Designing a minibinder against type I 3-dehydroquinate dehydratase

The target is type I 3-dehydroquinate dehydratase from Gammaproteobacteria.

Target sequence: VPITAKTKEQALAQAQVIANTADTDLEEFLIDLLSFASDTKQVIALGHGLKKILGNKPMIATIRTKNEGGQLEISDADYGKTYQAYLKNPFMDWLDVEMFRDQKVVSEIVQKAHQKKVLVVMSNHDFQKTPSQDEIEKRLLKQDQMGADVLKIAVMPKSKQDVFTLMNATLKVSQQTTK

Starting binder sequence: RKYIVAALPFPANDEDEFREYLGALLRFLLELSGEDAEELRRFLRKLLRHRPPEDDVYRLDVDDDDFVLILPPFPSDDDDFPDGDGIRTVYIIV

This is the structural model for those sequences.
């Protein structure tokens, strides 16, 4: 269940509703939607407040950047600094990391996350089209190579064939990865 | 085993197109599943009849792998479509 709030008060209220609901599996904190998304100290404070309200319910924290269809314009350097700051005393169980940010930055985020027992969803998004099957497979395998715990891709279909393209790529990669 | 999340964002402004693409996805999954996918077959029949699904999460067992299909909210015949960003996303977890 996503937390879609723009303000601290809305986020805390949404978290309380989720905490009172027995049947939720994974709660997503969408940081880029906050009016104060670039204020790292306020986001960290809110993140710990949400964790306390959600209790044992797992949380994924996500900055979706403008390059990948989200709300926050941020440099690779600041993306890395922000996530490293979150990971000093983590408030999340899962962190969404965009695969095409600077490769060194992404690698260091993954290393720190795992050191702190935070799992990584590595993601890529194309809201304009569906890439070729080979390109989708290449991106997913690269996410695995970079240490992601969950591989994620979102692509815009333009036809029924594009749906098959995504699914064929997904199935092929699932058969290639090992437990 | 690592999970793969495949997401298909659809524009929310064309219910028939959304249902057509979702139908194609369901047929693909049914061809993979064989005989044990009765819940998915029932969902496909409801989709083809322009009726809302019974659940928002469907599980499919293919060769001991568990596929999970997650649907966006479906309106009833009388309800307006969502006003969010104009995109409805279907998630498939493999």
């Amino acid at each position: 269940v996503p937390i879609t709030a723009k303000t601290k008060e809305q986020a805390l209220a949404q978290a309380q509703v989720i905490a009172n609901t027995a049947d939720t599996d994974l709660e997503e904190f969408l940081i880029d939607l906050l009016s104060f998304a670039s204020d790292t100290k306020q986001v960290i404070a809110l993140g710990h407040g949400l964790k306390k309200i959600l209790g044992n319910k797992p949380m994924i924290a996500t900055i979706r950047t403008k390059n990948e269809g989200g709300q926050l314009e941020i440099s690779d350097a600041d993306y890395g600094k922000t996530y490293q700051a979150y990971l000093k005393n983590p408030f999340m169980d899962w962190l969404d990391v965009e695969m095409f940010r600077d490769q060194k930055v992404v690698s260091e985020i993954v290393q720190k996350a795992h050191q702190k027992k935070v799992l990584v969803v590595m993601s890529n998004h194309d809201f304009q089209k569906t890439p070729s099957q080979d390109e989708i497979e290449k991106r997913l395998l690269k996410q695995d190579q970079m240490g992601a715990d969950v591989l994620k891709i979102a692509v815009m279909p333009k036809s029924k064939q594009d749906v098959f393209t995504l699914m064929n790529a997904t199935l092929k990669v699932s058969q290639q990865t090992t437990k | 085993r690592k999970y793969i999340v495949a997401a298909l964002p659809f524009p929310a402004n064309d219910e028939d197109e959304f249902r057509e693409y979702l139908g194609a996805l369901l047929r693909f999954l049914l061809e993979l599943s064989g005989e044990d996918a009765e819940e998915l077959r029932r969902f496909l029949r409801k989709l083809l009849r322009h009726r809302p699904p019974e659940d928002d999460v469907y599980r499919l067992d293919v060769d001991d792998d568990d596929f999970v299909l997650i649907l966006p909210p479906f309106p009833s015949d009388d309800d307006d479509f969502p006003d969010g960003d104009g995109i409805r996303t279907v998630y498939i977890i493999v």

Every binding outcome here comes from scoring a predicted structure, so neither structures nor outcomes are measured.

What happens when the binder takes two mutations, lysine 2 to tyrosine and leucine 29 to alanine? Lys2, in a loop, forms a salt bridge with target Asp144 and hydrogen bonds to the backbone of Asp144 and Ala148, while Leu29, in the first helix, grazes target Met167. The variant scores far below its parent, the starting design, and is dropped. It cannot be placed reliably on the target. Losing the salt bridge is a plausible cause, though the two mutations cannot be judged separately.

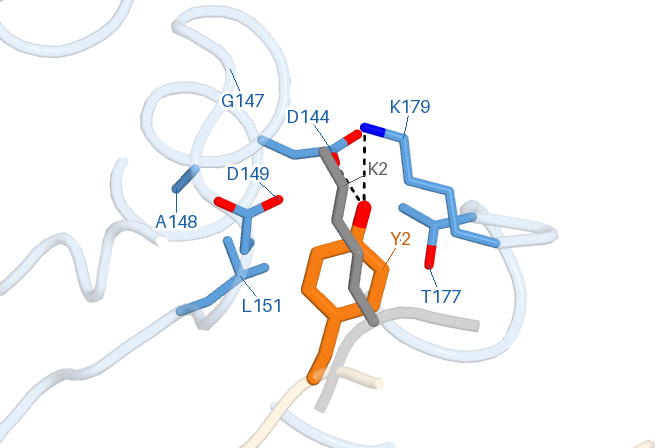
Lysine 2 to tyrosine, with the old side chain in gray, the new one in orange and target residues, including Asp144 and Ala148, in blue. These views use one predicted model apiece and draw its polar contacts as dashes; a bond that most other predictions lack is treated as absent in the text.

How does leucine 32 to arginine fare, in the binder's first helix, where the leucine rests against target Leu171? Computed binding goes up, and this variant becomes the parent. Arg32 only brushes target Asn168 and Leu171. Elsewhere, binder Val94 gains contact with target Ser174, and binder Leu8 loses target Val163. This peripheral position may prefer a polar residue, but the contacts offer no clear explanation.

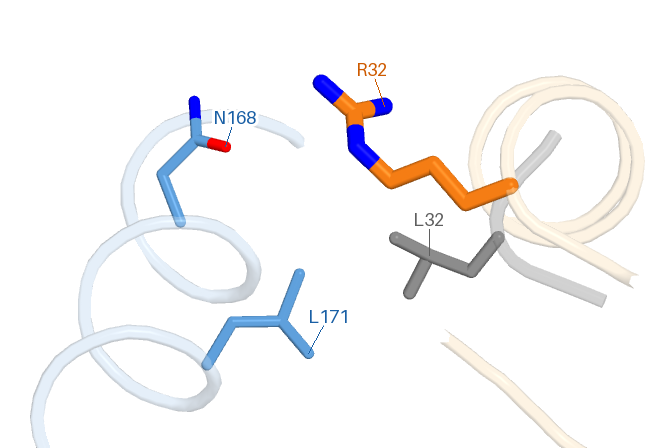
Leucine 32 to arginine, beside target Asn168 and Leu171.

What about alanine 7 to isoleucine with tyrosine 21 to isoleucine? Ala7, in the binder's first strand, pairs its backbone with target Ile153 and Val155 and touches Ala154. Tyr21, in the first helix, lies against target Pro157, Ser159 and Lys160 and hydrogen bonds to the backbone of Lys158 and Ser159. The pair is predicted to be very harmful, leaving no dependable binding geometry. Isoleucine may crowd the paired strands at position 7, or fail to replace the tyrosine's ring and hydroxyl at 21.

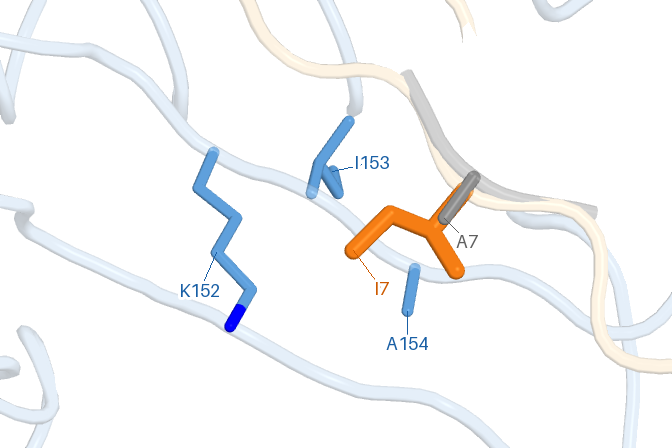
Alanine 7 to isoleucine, near target Lys152, Ile153 and Ala154.

Does arginine 32 to asparagine matter, given the binder arginine's light contact with target Asn168 and Leu171? The mutation is predicted to be harmless, scoring about level with the parent, which keeps Arg32. Asparagine just reaches Leu171, which suggests that neither positive charge nor length is essential here.

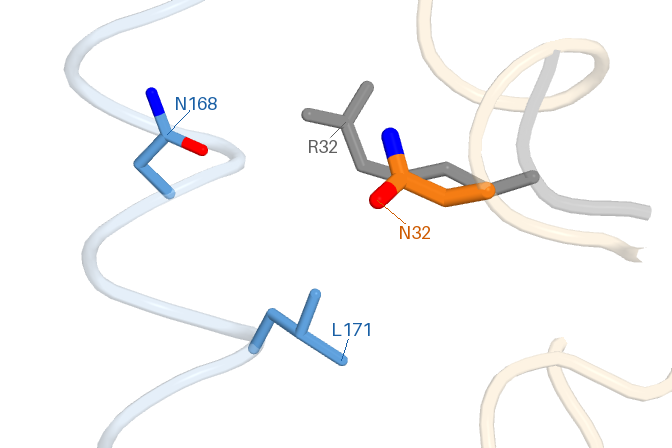
Arginine 32 to asparagine, beside target Asn168 and Leu171.

What follows from phenylalanine 28 to isoleucine, where the ring extends from the binder's first helix across target Phe164, Met167, Asn168 and Leu171? Computed binding goes down sharply, and the prediction settles on no trustworthy complex. A shorter, beta-branched side chain probably cannot cover this broad patch of target helix.

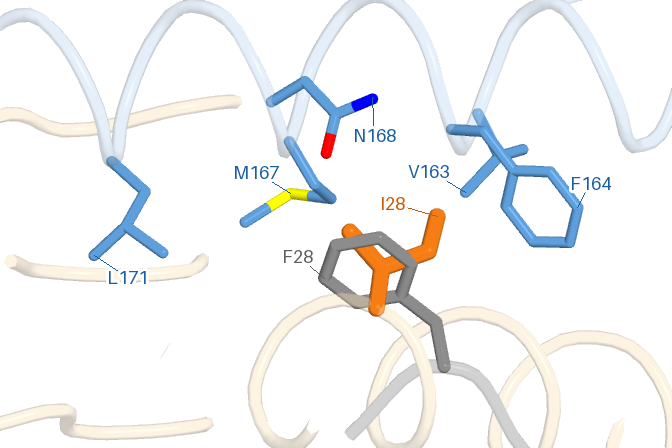
Phenylalanine 28 to isoleucine, facing target Phe164, Met167, Asn168 and Leu171.

And phenylalanine 28 to leucine, against the same target patch? This variant is also predicted to bind far more weakly than the parent, with its placement uncertain. Leucine is hydrophobic and suits helices well, so the likely loss in both variants is the ring's size and flat surface.

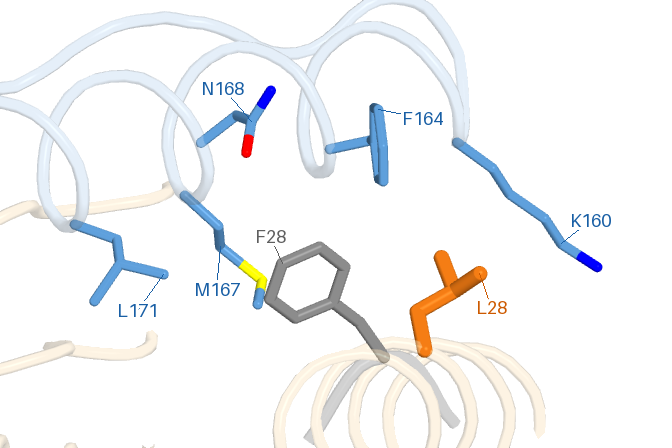
Phenylalanine 28 to leucine, facing target Phe164, Met167, Asn168 and Leu171.

How does the binder respond to phenylalanine 67 to glutamate, in its third strand, where the ring meets target Met167 and Leu171? It scores far below the parent and has no credible docked arrangement. Pressing a carboxylate against these nonpolar side chains would probably strip it of water without supplying a partner for its charge.

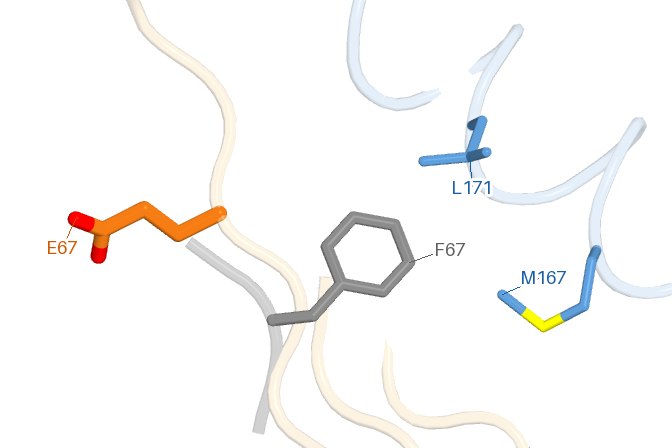
Phenylalanine 67 to glutamate, near target Met167 and Leu171.

What do leucine 8 to arginine and aspartate 65 to glutamate do together? Leu8, in the binder's first strand, contacts target Pro157 and Leu166, and Asp65, in the third, hydrogen bonds to target Ser174. Computed binding goes down steeply, and no reliable complex emerges. A charge in the leucine's nonpolar site seems the likelier problem, although the longer acid at 65 could contribute.

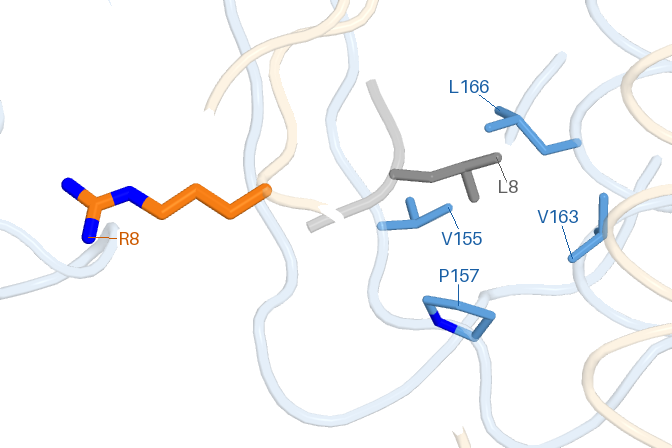
Leucine 8 to arginine, overlaid on the parent's pose near target Val155, Pro157, Val163 and Leu166.

What comes of lysine 2 to methionine with isoleucine 4 to tryptophan? Binder Lys2 holds the salt bridge to target Asp144, while Ile4, in the first strand, nestles among target Leu140, Leu151, Thr170, Val173 and Ser174. The combination is predicted to be very harmful, and the binder's position becomes unclear. Methionine cannot form the salt bridge, and tryptophan may overfill the pocket, so either could be responsible.

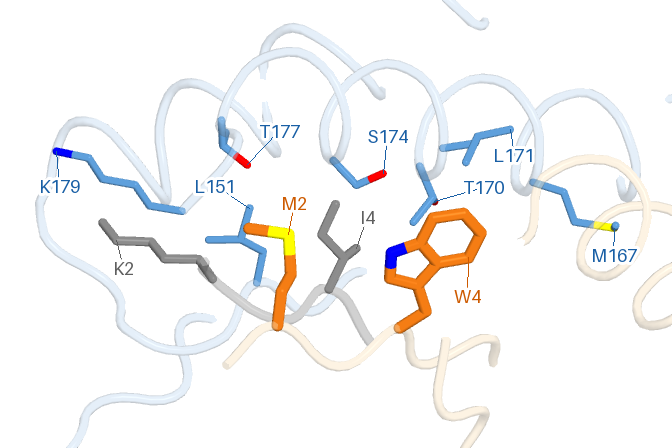
Isoleucine 4 to tryptophan and lysine 2 to methionine, with target residues including Leu151, Thr170 and Ser174.

Where do alanine 6 to glycine and leucine 25 to phenylalanine lead? Ala6, in the binder's first strand, touches target Leu166, and Leu25, in the first helix, sits against target Val163 and Met167. The variant is predicted to bind much more weakly, with no well-defined pose. Glycine might loosen the strand, and phenylalanine might be too bulky for the leucine's space.

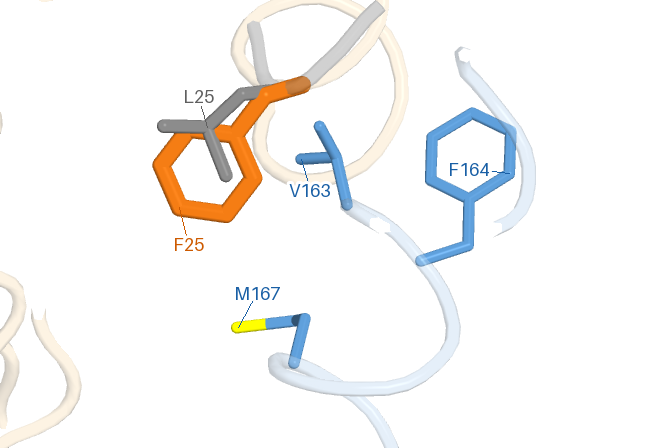
Leucine 25 to phenylalanine, near target Val163, Phe164 and Met167.

What is the effect of phenylalanine 28 to histidine with isoleucine 92 to tyrosine? Binder Phe28 covers target Phe164, Met167, Asn168 and Leu171, and Ile92, in the fourth strand, also meets Met167. The variant scores far below the parent. His28 keeps Phe164 and Met167 and hydrogen bonds to Asn168, but loses Leu171. Tyr92 touches target Met167 and Thr170 and hydrogen bonds to Thr170 and the Leu166 backbone. Among other shifts, binder Tyr21 loses target Pro157 and its bond to Ser159, and binder Phe67 loses Leu171. The added hydrogen bonds apparently do not repay the disturbed nonpolar packing.

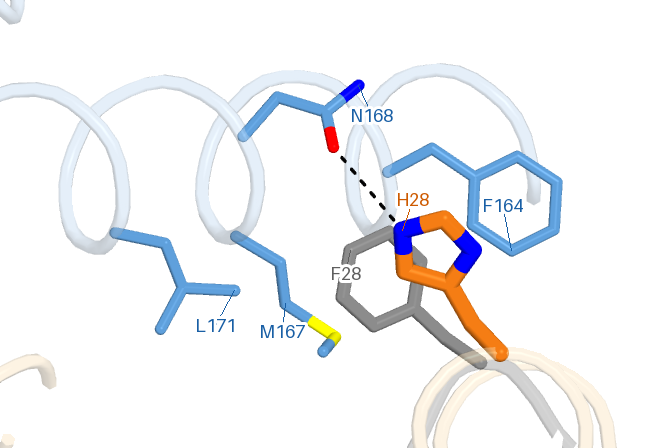
Phenylalanine 28 to histidine, facing target Phe164, Met167, Asn168 and Leu171.

How about phenylalanine 10 to glutamine with leucine 25 to phenylalanine? Phe10, in the binder's first strand, leans on target Pro157, and Leu25 on target Val163 and Met167. Computed binding goes down a long way, and the complex cannot be modelled with confidence. Removing a ring from the proline may be costly, as may extra bulk at 25.

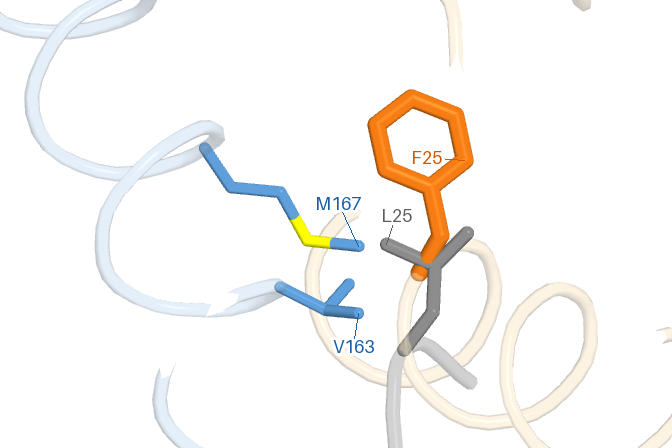
Leucine 25 to phenylalanine, beside target Val163 and Met167.

What happens with proline 9 to asparagine and glutamate 17 to phenylalanine? Pro9, in the binder's first strand, touches target Phe127, Val155 and Met156, while Glu17, in the first helix, has no lasting target contact. The variant is predicted to bind more tightly and becomes the parent. Asn9 still touches Phe127 and Met156 and adds a backbone hydrogen bond with Val155, and Phe17 skims target Pro157. Binder Leu8 regains target Val163, and binder Tyr21 now rests against target Lys158. Proline lacks a backbone NH, so replacing it plausibly extends the strand pairing, though position 17 may share the credit.

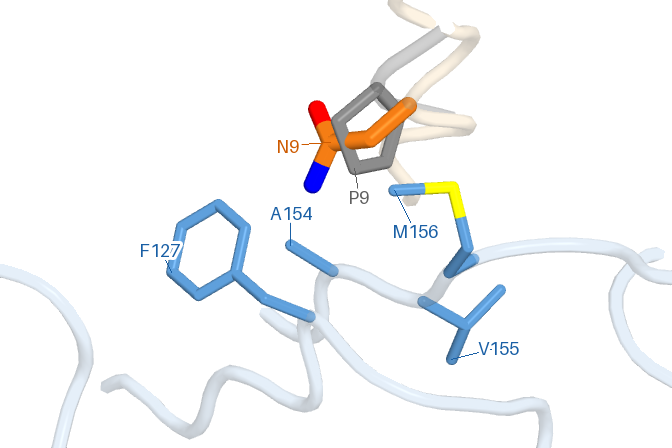
Proline 9 to asparagine, near target Phe127, Ala154, Val155 and Met156.

What does leucine 25 to phenylalanine do alone, at the binder's contact with target Val163 and Met167? It is predicted to be very harmful. The ring reaches the same residues, while binder Asp65 loses its hydrogen bond to target Ser174 and binder Ile87 meets target Phe127. These distant changes suggest that the extra bulk shifts the binder, which could also help explain both earlier variants carrying Phe25.

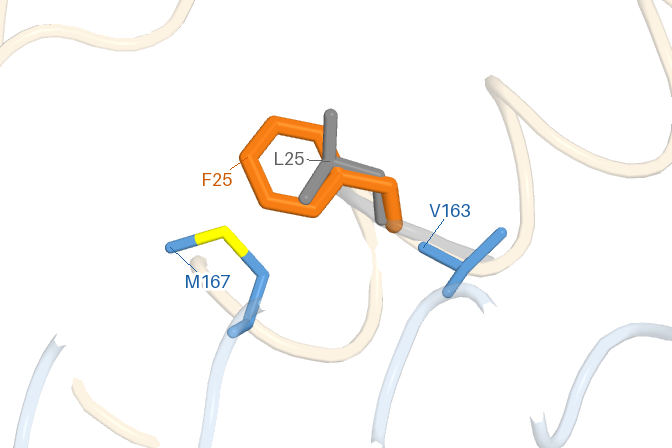
Leucine 25 to phenylalanine, against target Val163 and Met167.

How do alanine 6 to glutamine and phenylalanine 28 to leucine fare? Binder Ala6 touches target Leu166, and Phe28 spans target Phe164, Met167, Asn168 and Leu171. The variant scores far below the parent. Gln6 contacts and hydrogen bonds to target Thr170 and Leu166, the latter through its backbone, but Leu28 keeps only Phe164 and Met167. Other shifts include binder Leu8 losing target Val163 and binder Tyr21 losing target Lys158. Leu28 alone scores far below an earlier parent, so it may account for this result, leaving glutamine's effect unknown.

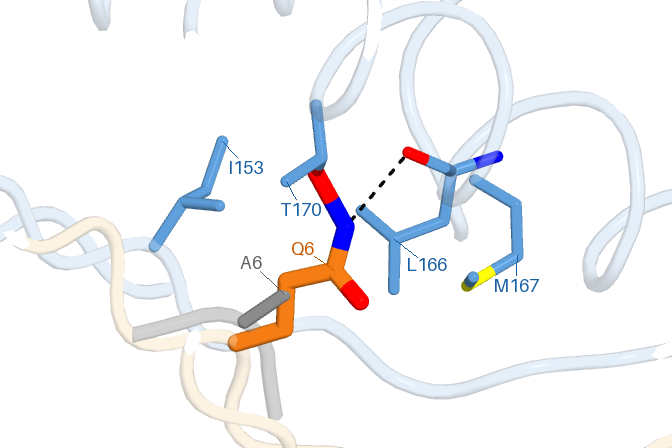
Alanine 6 to glutamine, near target Ile153, Leu166, Met167 and Thr170.

Does asparagine 9 to glutamine change anything, where binder Asn9 touches target Phe127 and Met156 and pairs with the Val155 backbone? Computed binding stays about the same, and the parent keeps Asn9. Gln9 preserves those interactions, adds hydrogen bonds to the backbone of target Asp126 and Val155, and lies against Ala154 and Val155. The backbone pairing that both residues share seems to matter more than the extra contacts.

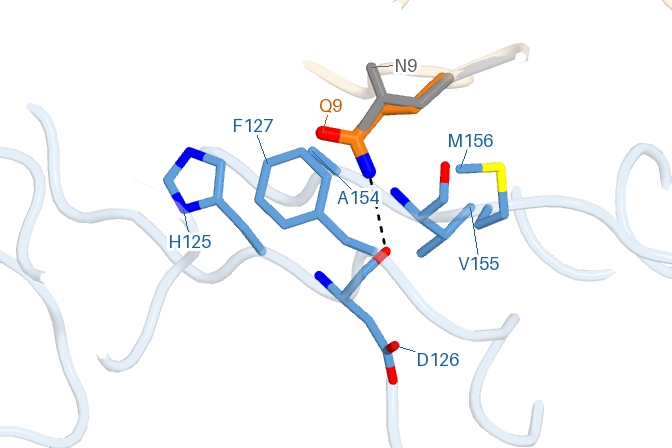
Asparagine 9 to glutamine, with target residues including Asp126, Phe127, Val155 and Met156.

What results from alanine 6 to lysine with phenylalanine 28 to isoleucine? The binder's alanine sits against target Leu166, and its phenylalanine on the patch from target Phe164 to Leu171. The variant is predicted to bind far more weakly and finds no convincing placement. Ile28 could suffice, given its result alone, though a long, charged residue at 6 may also fit poorly.

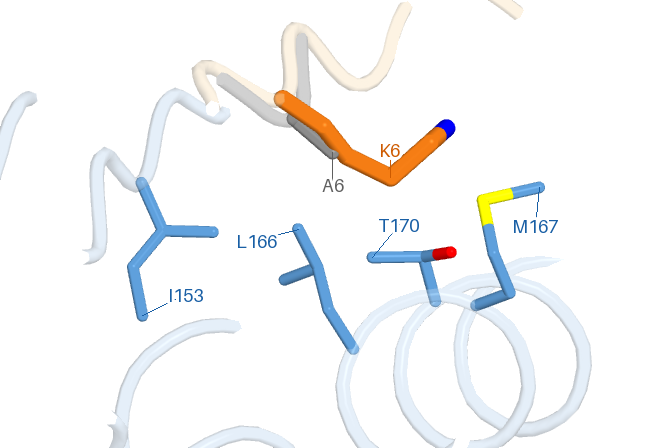
Alanine 6 to lysine, near target Ile153, Leu166, Met167 and Thr170.

What about phenylalanine 17 to glycine with aspartate 55 to arginine? Binder Phe17 only skims target Pro157, and Asp55, in a binder loop, has no persistent target contact. The pair is predicted to be helpful and is carried forward. Neither new residue engages the target consistently. Binder Pro11 gains target Met156, while binder Glu20 loses its salt bridge to target Lys160 and binder Asp65 its hydrogen bond to target Ser174. These contacts do not explain the gain.

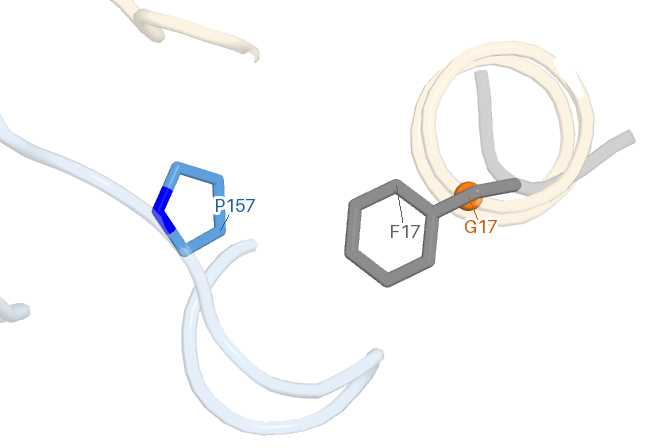
Phenylalanine 17 to glycine, near target Pro157.

This last variant is the best overall and scores far above the starting design, with a confidently predicted interface. Relative to the start, it carries proline 9 to asparagine, glutamate 17 to glycine, leucine 32 to arginine and aspartate 55 to arginine.

Final binder sequence: RKYIVAALNFPANDEDGFREYLGALLRFLLERSGEDAEELRRFLRKLLRHRPPERDVYRLDVDDDDFVLILPPFPSDDDDFPDGDGIRTVYIIV

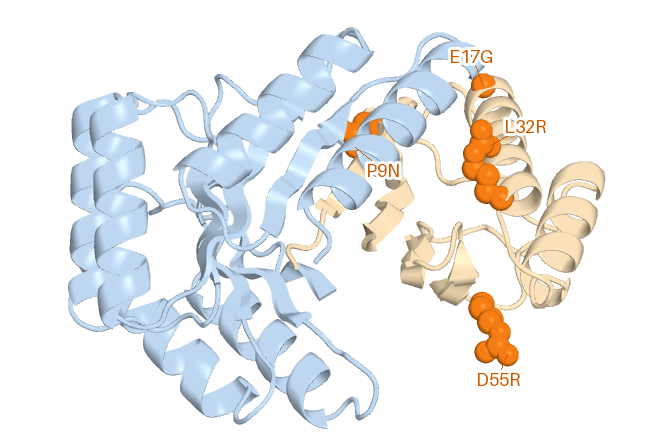
The whole final complex, with the target in pale blue, the binder in pale orange and side chains that differ from the start as orange spheres.

Against this target, the predictions favor a binder strand whose backbone pairs with target Leu151, Ile153 and Val155, with asparagine or glutamine at binder position 9 continuing the pairing. Along that stretch they favor keeping a positive Lys2 by target Asp144, aliphatic Ile4 and Leu8, small Ala6 and Ala7, and aromatic Phe10. Binder Tyr21 supplies a ring and hydroxyl for the target's Pro157 to Lys160 segment. The case for keeping these residues rests on paired mutations, so each one's importance is less certain.

The clearest preferences face the target helix from Val163 to Leu171, where the predictions favor leucine at binder position 25 and phenylalanine at 28 and 67, with a polar residue at the peripheral position 32. They disfavor an aliphatic replacement at 28, a larger ring at 25 and a negative charge at 67, and they show no reward for adding hydrogen bonds at the expense of well-fitted nonpolar contact.